A nanobody against a HigB family toxin

The starting design is a nanobody modelled against a HigB family toxin from Pseudomonadota, the toxic partner in a type II toxin-antitoxin system.

Target sequence: MTHIISYGSISAFIKKHPGSKTSLNTWYQLTSKNNFPNYNALKEIFPSADVVKNDKGVSLTVFNIHGNKYRLIAAIHYNRNKLYIREILTHDEYDKGKWKSN

Starting nanobody: QVKLQQSGGGLVQPGGSLRLSCAASESISSIYAAGWYRQAPGNQRELVATIFSDGYTIYADSVKGRFTISRDNAKNTVYLQMNNLEPGDTAVYYCNLALYRGPGDVDEYWGQGTQVTVSS

In silico complex, binder last:
Amino acid sequence: MTHIISYGSISAFIKKHPGSKTSLNTWYQLTSKNNFPNYNALKEIFPSADVVKNDKGVSLTVFNIHGNKYRLIAAIHYNRNKLYIREILTHDEYDKGKWKSN
Amino acid sequence: QVKLQQSGGGLVQPGGSLRLSCAASESISSIYAAGWYRQAPGNQRELVATIFSDGYTIYADSVKGRFTISRDNAKNTVYLQMNNLEPGDTAVYYCNLALYRGPGDVDEYWGQGTQVTVSS
């Protein structure tokens, strides 16, 4: 089971974007109930997940939520079964790229 | 093997402040993440704050605006500044370091724990 850190980020985003509720809750249930030993195992559950680098070269994993409407950006420690939610963004916020300089 | 030495806890009145320190035996400028967790009796250990190698920070909702995580690479030390303390902040606080081991993998190290007690 994967320990998801900062669940409060999900609740806050749902408050601001109620249409994300079902998709974020589904993502949370799939993620927390599975164990991902590596990125390839993650892709079996989330085929559209992608690894990106921010401006400081840190590798982050991006999940598509509700098709292309939202993006969830996470830091993942596979061998510790930990996932840190860093950002949950609308499509437009993600495309603007401010998350890269955080 | 990284060794962590914690200090700075104690007894404080509600509304008071404390600064927790966690000194590492090797450079923290190469870490992936450093954090503070806390555990009250009968509860699970919970995240308080995390700072990543790029400076990004994450806080538990219950401490946002009151606690600040920081690091000093020259002293190999991670800090937690705790302001406006409440009785609900009473716990043993543990520092945690996550060092890079490979893509998406880390080795974790834990400090010995520091008691923080908020009581009138």

Numbering is sequential along each chain and follows no antibody scheme. The nanobody sits mainly on the target's strands and neighbouring loops. Its CDR2 covers the target's Val58, Ala75, Tyr84 and Arg86, its CDR3 runs along the target's His77 to Lys82, and its framework residues Tyr37 and Leu47 reach the target's Lys82 and Ile5. All structures and binding outcomes here are computer predictions, with nothing measured. Each mutant is built on the best design so far and compared with it.

1. Problem: What happens when CDR2 takes F52L and D54R?

Solution: The mutant ranks far lower, with no reliable pose. The nanobody's Phe52 had packed on the target's Ala75 and Tyr84, while its Asp54 hydrogen-bonded to the target's Asn54 and formed a salt bridge with Arg86. Arginine would set like charges together there, a plausible cause, though the two substitutions are not separated.

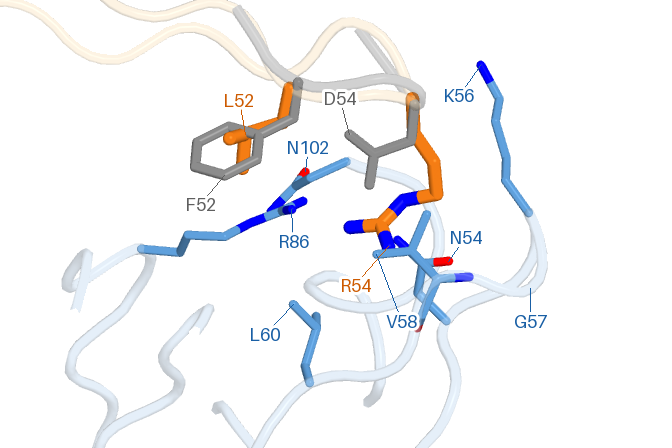
D54R and F52L laid onto the earlier pose near the target's Asn54, Lys56 and Arg86, with old side chains gray, new ones orange and target residues blue. The close-ups each come from a single predicted structure, whose polar contacts are dashed; the text goes by what most predictions agree on, which may be fewer bonds.

2. Problem: How does Y59S in CDR2 fare with G104D in CDR3?

Solution: Predicted affinity falls sharply. The nanobody's Tyr59 only grazed the target's Ser6, and serine makes no lasting contact. Asp104 packs on the target's Tyr78 but lacks glycine's backbone hydrogen bond to it, and the nanobody's Asp105 loses its bond to the backbone of the target's Asn79. The loop may have slipped out of alignment.

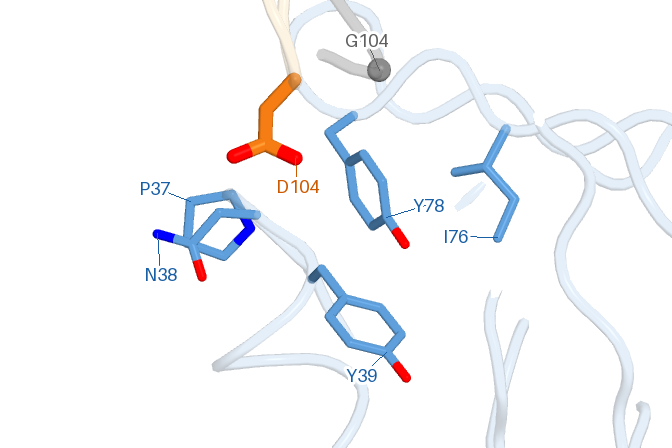
G104D beside the target's Tyr39, Ile76 and Tyr78.

3. Problem: What follows from F52V in CDR2 and V106A in CDR3?

Solution: This is a much poorer predicted binder, and its placement is uncertain. Both substitutions shrink a packing side chain, the first over the target's Ala75 and Tyr84, the second against its His77. Either could leave a gap.

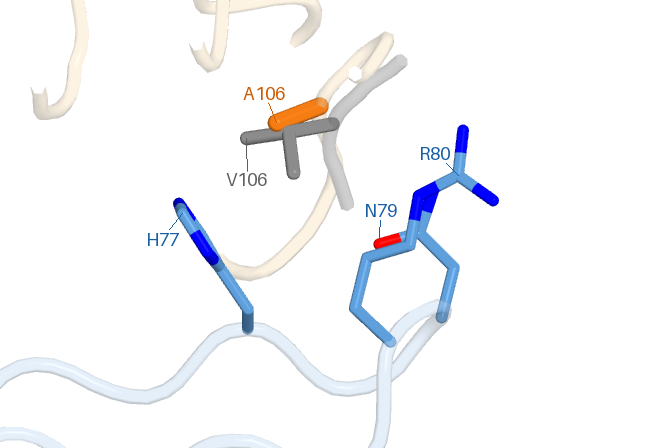
V106A with the target's His77, Asn79 and Arg80.

4. Problem: Where do S53Y in CDR2 and V106T in CDR3 leave the design?

Solution: It underperforms badly in silico. Tyr53 loses serine's faint contact with the target's Val58. Threonine, shaped like valine but polar, still packs on the target's His77, yet the backbone hydrogen bond to the target's Arg80 disappears, as does that from the nanobody's Asp105 to the target's Asn79. A loosened CDR3 may contribute.

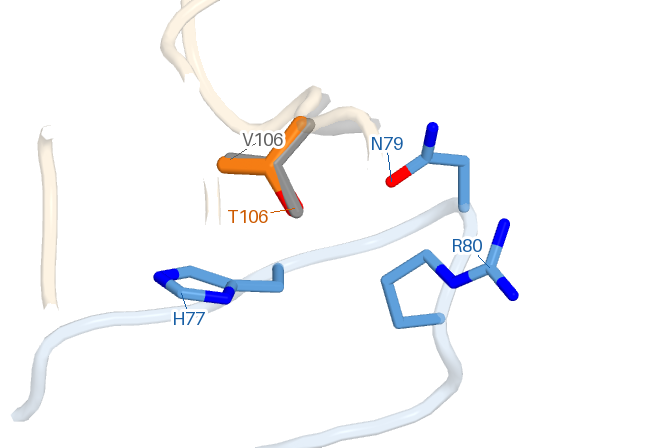
V106T among the target's His77, Asn79 and Arg80.

5. Problem: What is the effect of D54L in CDR2 with E108Q in CDR3?

Solution: The mutant ranks far lower and has no dependable binding geometry. The nanobody's Asp54 had paired with the target's Arg86, and its Glu108 with the target's Lys82. Neutral side chains cannot form these salt bridges, which may matter on so basic a surface.

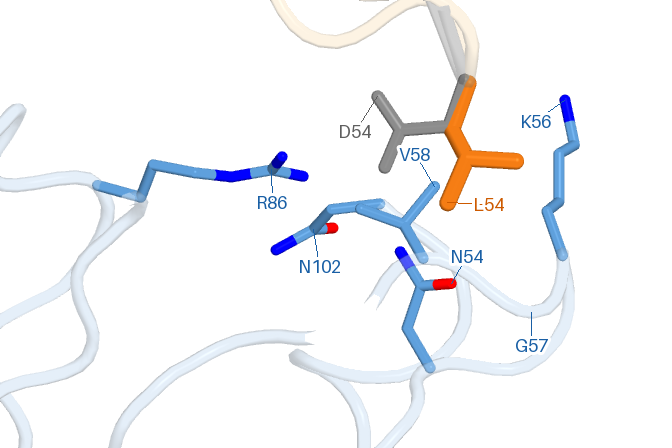
D54L overlaid on the earlier pose, with the target's Asn54, Lys56 and Arg86.

6. Problem: How do I58A in CDR2 and R101Y in CDR3 perform?

Solution: Predicted affinity drops steeply, and the pose becomes uncertain. The nanobody's Ile58 had packed on the target's Tyr84, whereas its Arg101 only brushed the target's Asn79. Lost hydrophobic cover is the likelier explanation, although a change in CDR3 shape is possible.

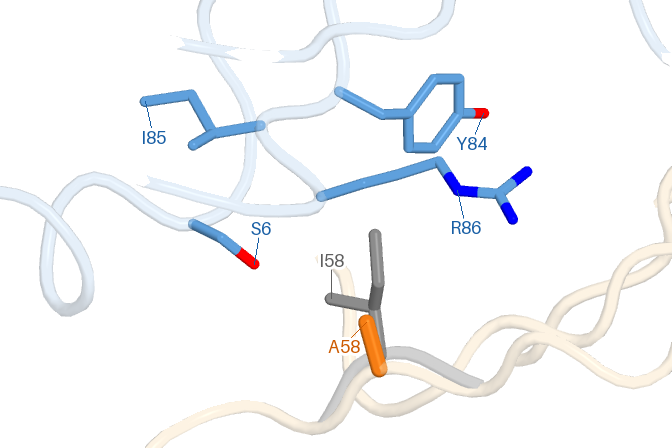
I58A placed on the earlier pose near the target's Tyr84, Ile85 and Arg86.

7. Problem: What comes of F52Y in CDR2 together with D105Q in CDR3?

Solution: The pair gives a far poorer predicted binder that cannot be placed with confidence. Tyrosine adds a hydroxyl to the ring that lay on the target's Ala75 and Tyr84. Glutamine lengthens and neutralizes the side chain that bonded to the backbone of the target's Asn79. This mutant alone cannot tell us which matters.

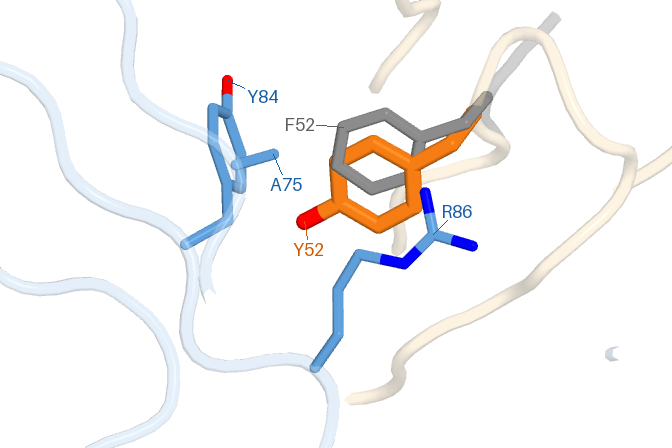
F52Y superposed on the earlier pose, with the target's Ala75, Tyr84 and Arg86.

8. Problem: What does A98E in CDR3 do on its own?

Solution: It outperforms the starting design in silico and becomes the best design so far. Alanine scarcely reached the target's His77. Glutamate hydrogen-bonds to the target's His77 and Tyr84, packs on that tyrosine and forms a salt bridge with Lys82. Its length and charge appear to suit this cluster of hydrogen-bond donors. The nanobody's Tyr32 also gains packing on the target's Val58 and Ala75.

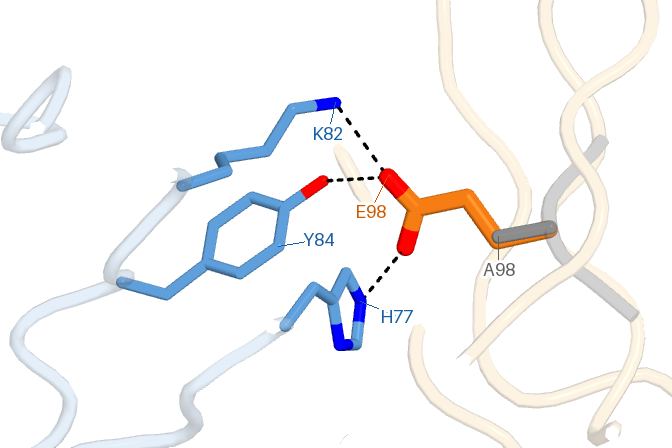
A98E with the target's His77, Lys82 and Tyr84.

9. Problem: With Glu98 carried forward, how does F52Y in CDR2 fare alone?

Solution: Predicted affinity falls heavily, and no convincing pose remains. The nanobody's Phe52 had been packing on the target's Ala75, Tyr84 and Arg86. One added hydroxyl is enough to undo the prediction, perhaps because it lacks room or a polar partner. This could also account for mutant 7.

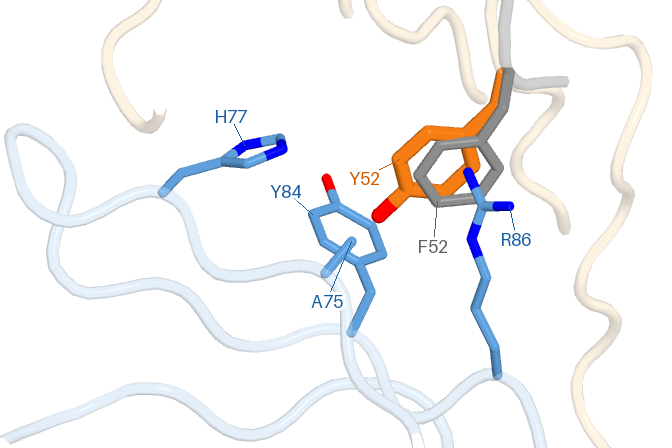
F52Y beside the target's Ala75, His77, Tyr84 and Arg86.

10. Problem: And what about F52L alone?

Solution: It ranks lower. Leucine packs on the target's Tyr84 and Arg86 but misses Ala75. The nanobody's Tyr32 leaves the target's Val58 and Ala75, and its Tyr37 loses a hydrogen bond to the target's Lys82. New contacts, including a hydrogen bond from its Tyr56 to the target's Glu87, do not compensate. The site seems to fit phenylalanine closely.

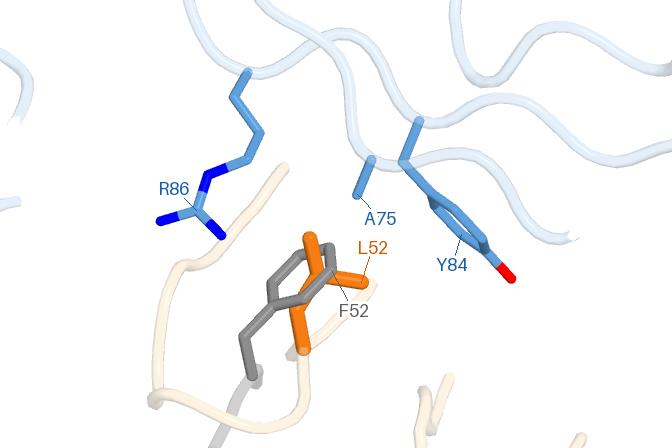
F52L with the target's Ala75, Tyr84 and Arg86.

11. Problem: What results from Y32F in CDR1 and D54S in CDR2?

Solution: The mutant underperforms severely in silico, without a trustworthy pose. Phenylalanine retains the ring that packed on the target's Val58, Ala75 and His77. Serine gives up the charge that paired with the target's Arg86, making it the stronger suspect on chemical grounds.

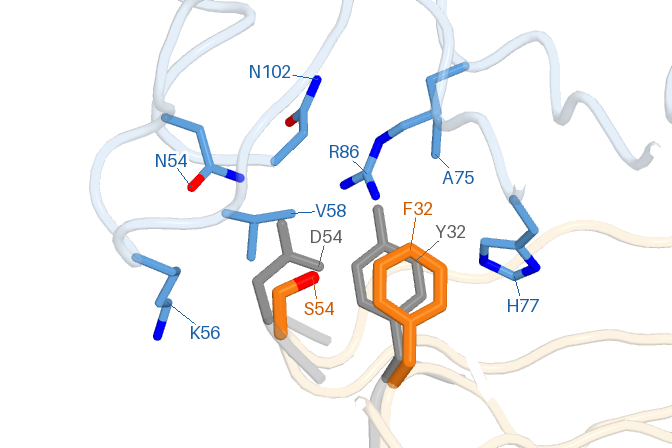
D54S and Y32F near the target's Asn54, Val58, His77 and Arg86.

12. Problem: How does the design respond to Y32H in CDR1?

Solution: It ranks about level, and the substitution is not kept. The smaller, more polar histidine loses tyrosine's packing on the target's Val58 and Ala75 and only skims His77. That packing apparently contributes little.

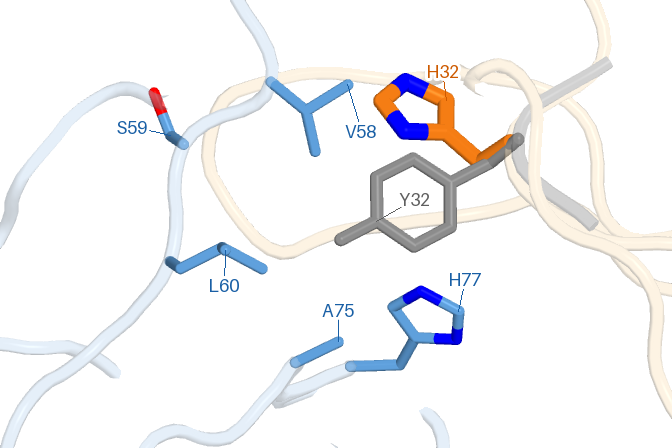
Y32H near the target's Val58, Ala75 and His77.

13. Problem: What do Y56A in CDR2 and E98Y in CDR3 bring?

Solution: They give a much poorer predicted binder with no settled pose. Alanine removes the ring that packed on the target's Arg86 and Asn102. Tyrosine puts neutral bulk where glutamate engaged the target's His77, Lys82 and Tyr84. Either loss could be responsible.

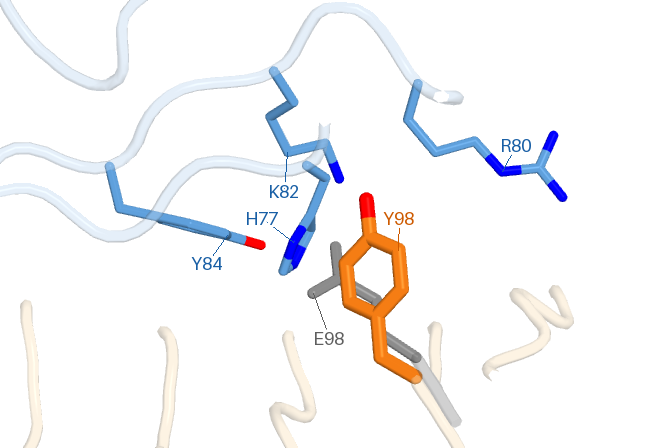
E98Y laid onto the earlier pose, with the target's His77, Lys82 and Tyr84.

14. Problem: What happens when CDR3 takes G104Y and E108D?

Solution: Predicted affinity falls. The nanobody's Tyr104 keeps the backbone hydrogen bond to the target's Tyr78 and adds packing on its Val51, Ser59 and Tyr78. The shorter Asp108 forms a salt bridge with the target's Arg80 instead of Lys82, and the nanobody's Tyr32 leaves the target's Val58 and Ala75. Extra contact does not guarantee a better prediction, though neither substitution can be singled out.

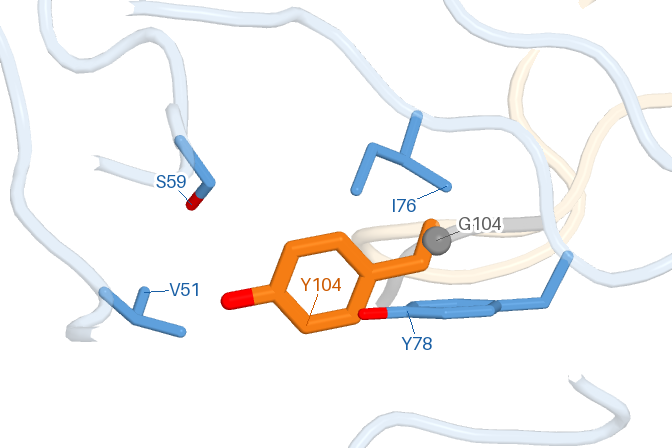
G104Y with the target's Val51, Ser59 and Tyr78.

15. Problem: How does Y32F in CDR1 fare with D105N in CDR3?

Solution: The mutant ranks higher, and both substitutions are carried forward. The nanobody's Phe32 packs on the target's Ala75 and His77 but no longer on Val58. Its Asn105 packs on the target's Asn79 without aspartate's hydrogen bond to that backbone. These thinner contacts do not explain the gain. Since Phe32 is tolerated here, D54S looks more likely to have sunk mutant 11.

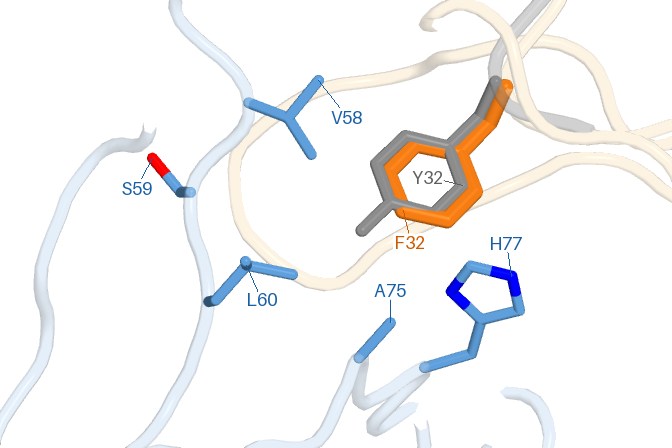
Y32F beside the target's Val58, Ala75 and His77.

16. Problem: What is the effect of A34M in CDR1 with S53T in CDR2?

Solution: This is a better predicted binder and becomes the best design so far. Neither alanine nor methionine at position 34 makes steady contact with the target, and Thr53, like serine, only grazes the target's Val58. The nanobody's Val106 regains a backbone hydrogen bond to the target's Arg80, present at the start but since lapsed. The benefit may be indirect, through loop support.

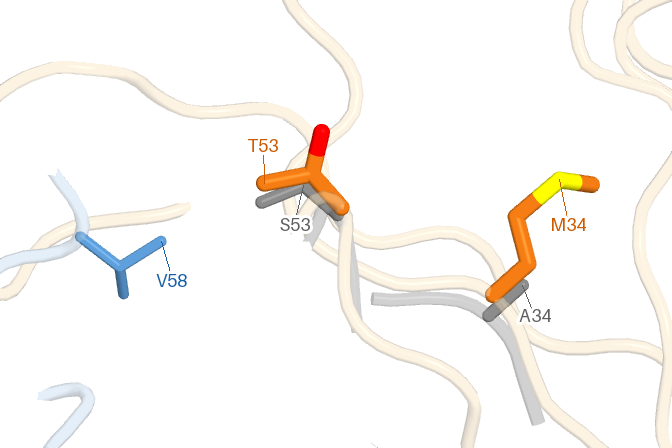
S53T and A34M with the target's Val58.

17. Problem: Where do D54P in CDR2 and G104L in CDR3 lead?

Solution: The mutant ranks far lower, with its pose in doubt. Proline constrains the backbone and cannot reproduce aspartate's side-chain bonds to the target's Asn54 and Arg86. Leucine adds bulk where glycine bonded to the backbone of the target's Tyr78. The result fits the earlier losses involving each position without separating them.

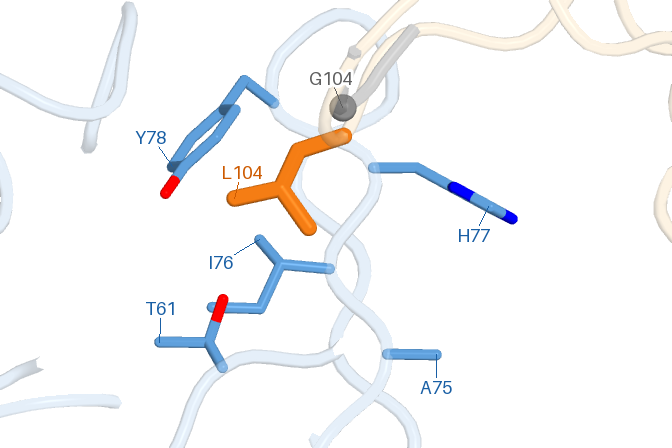
G104L overlaid on the earlier pose near the target's Ile76, His77 and Tyr78.

18. Problem: What does Y56F in CDR2 do alone?

Solution: Predicted affinity is essentially unchanged, so tyrosine stays. Phenylalanine loses the hydrogen bond to the backbone of the target's Arg86, but still packs on the target's Arg86 and Asn102 and adds Glu87. The hydroxyl appears dispensable while the ring remains.

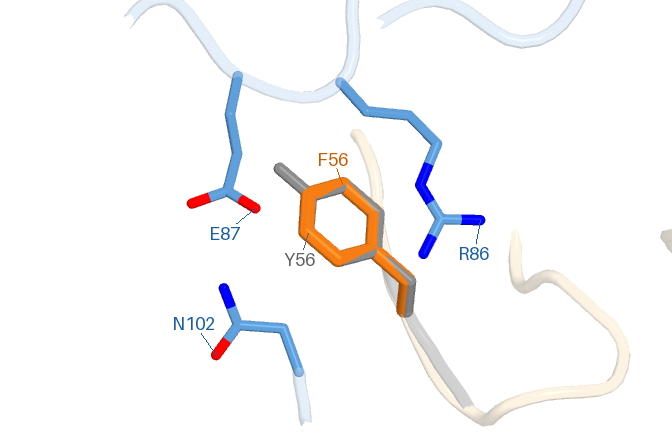
Y56F with the target's Arg86, Glu87 and Asn102.

The best design overall is mutant 16, carrying Y32F, A34M, S53T, A98E and D105N. It ranks far higher than the start, and its interface is predicted with confidence.

Final nanobody: QVKLQQSGGGLVQPGGSLRLSCAASESISSIFAMGWYRQAPGNQRELVATIFTDGYTIYADSVKGRFTISRDNAKNTVYLQMNNLEPGDTAVYYCNLELYRGPGNVDEYWGQGTQVTVSS

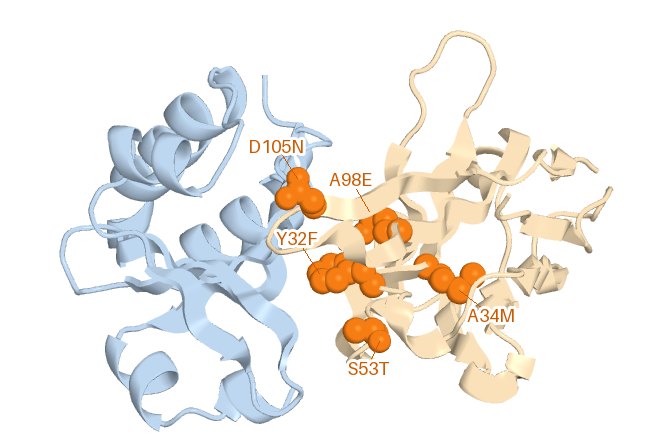
The whole final complex, with the target pale blue, the nanobody pale orange and side chains that differ from the start as orange spheres.

What does this target want from a binder? The predictions favor a close nonpolar fit over its Ala75 and Tyr84, bordered by acidic side chains facing its basic residues. The clearest evidence is for the nanobody's Phe52, where tyrosine and leucine each rank lower, and its Glu98, which reaches the target's His77, Lys82 and Tyr84.

Paired substitutions suggest, less directly, keeping the nanobody's Asp54 against the target's Arg86, Glu108 against the target's Lys82, and Ile58 on the target's Tyr84. They also favor the nanobody's Gly104 and Val106, whose backbone hydrogen bonds follow the target's Tyr78 to Arg80. Nanobody position 56 accepts either tyrosine or phenylalanine, and position 32 is fairly permissive. Phe32 with Asn105, and Met34 with Thr53, are favored as pairs. The predictions argue against removing the acids at nanobody positions 54, 98 and 108, shrinking its central packing residues, or adding a hydroxyl at position 52.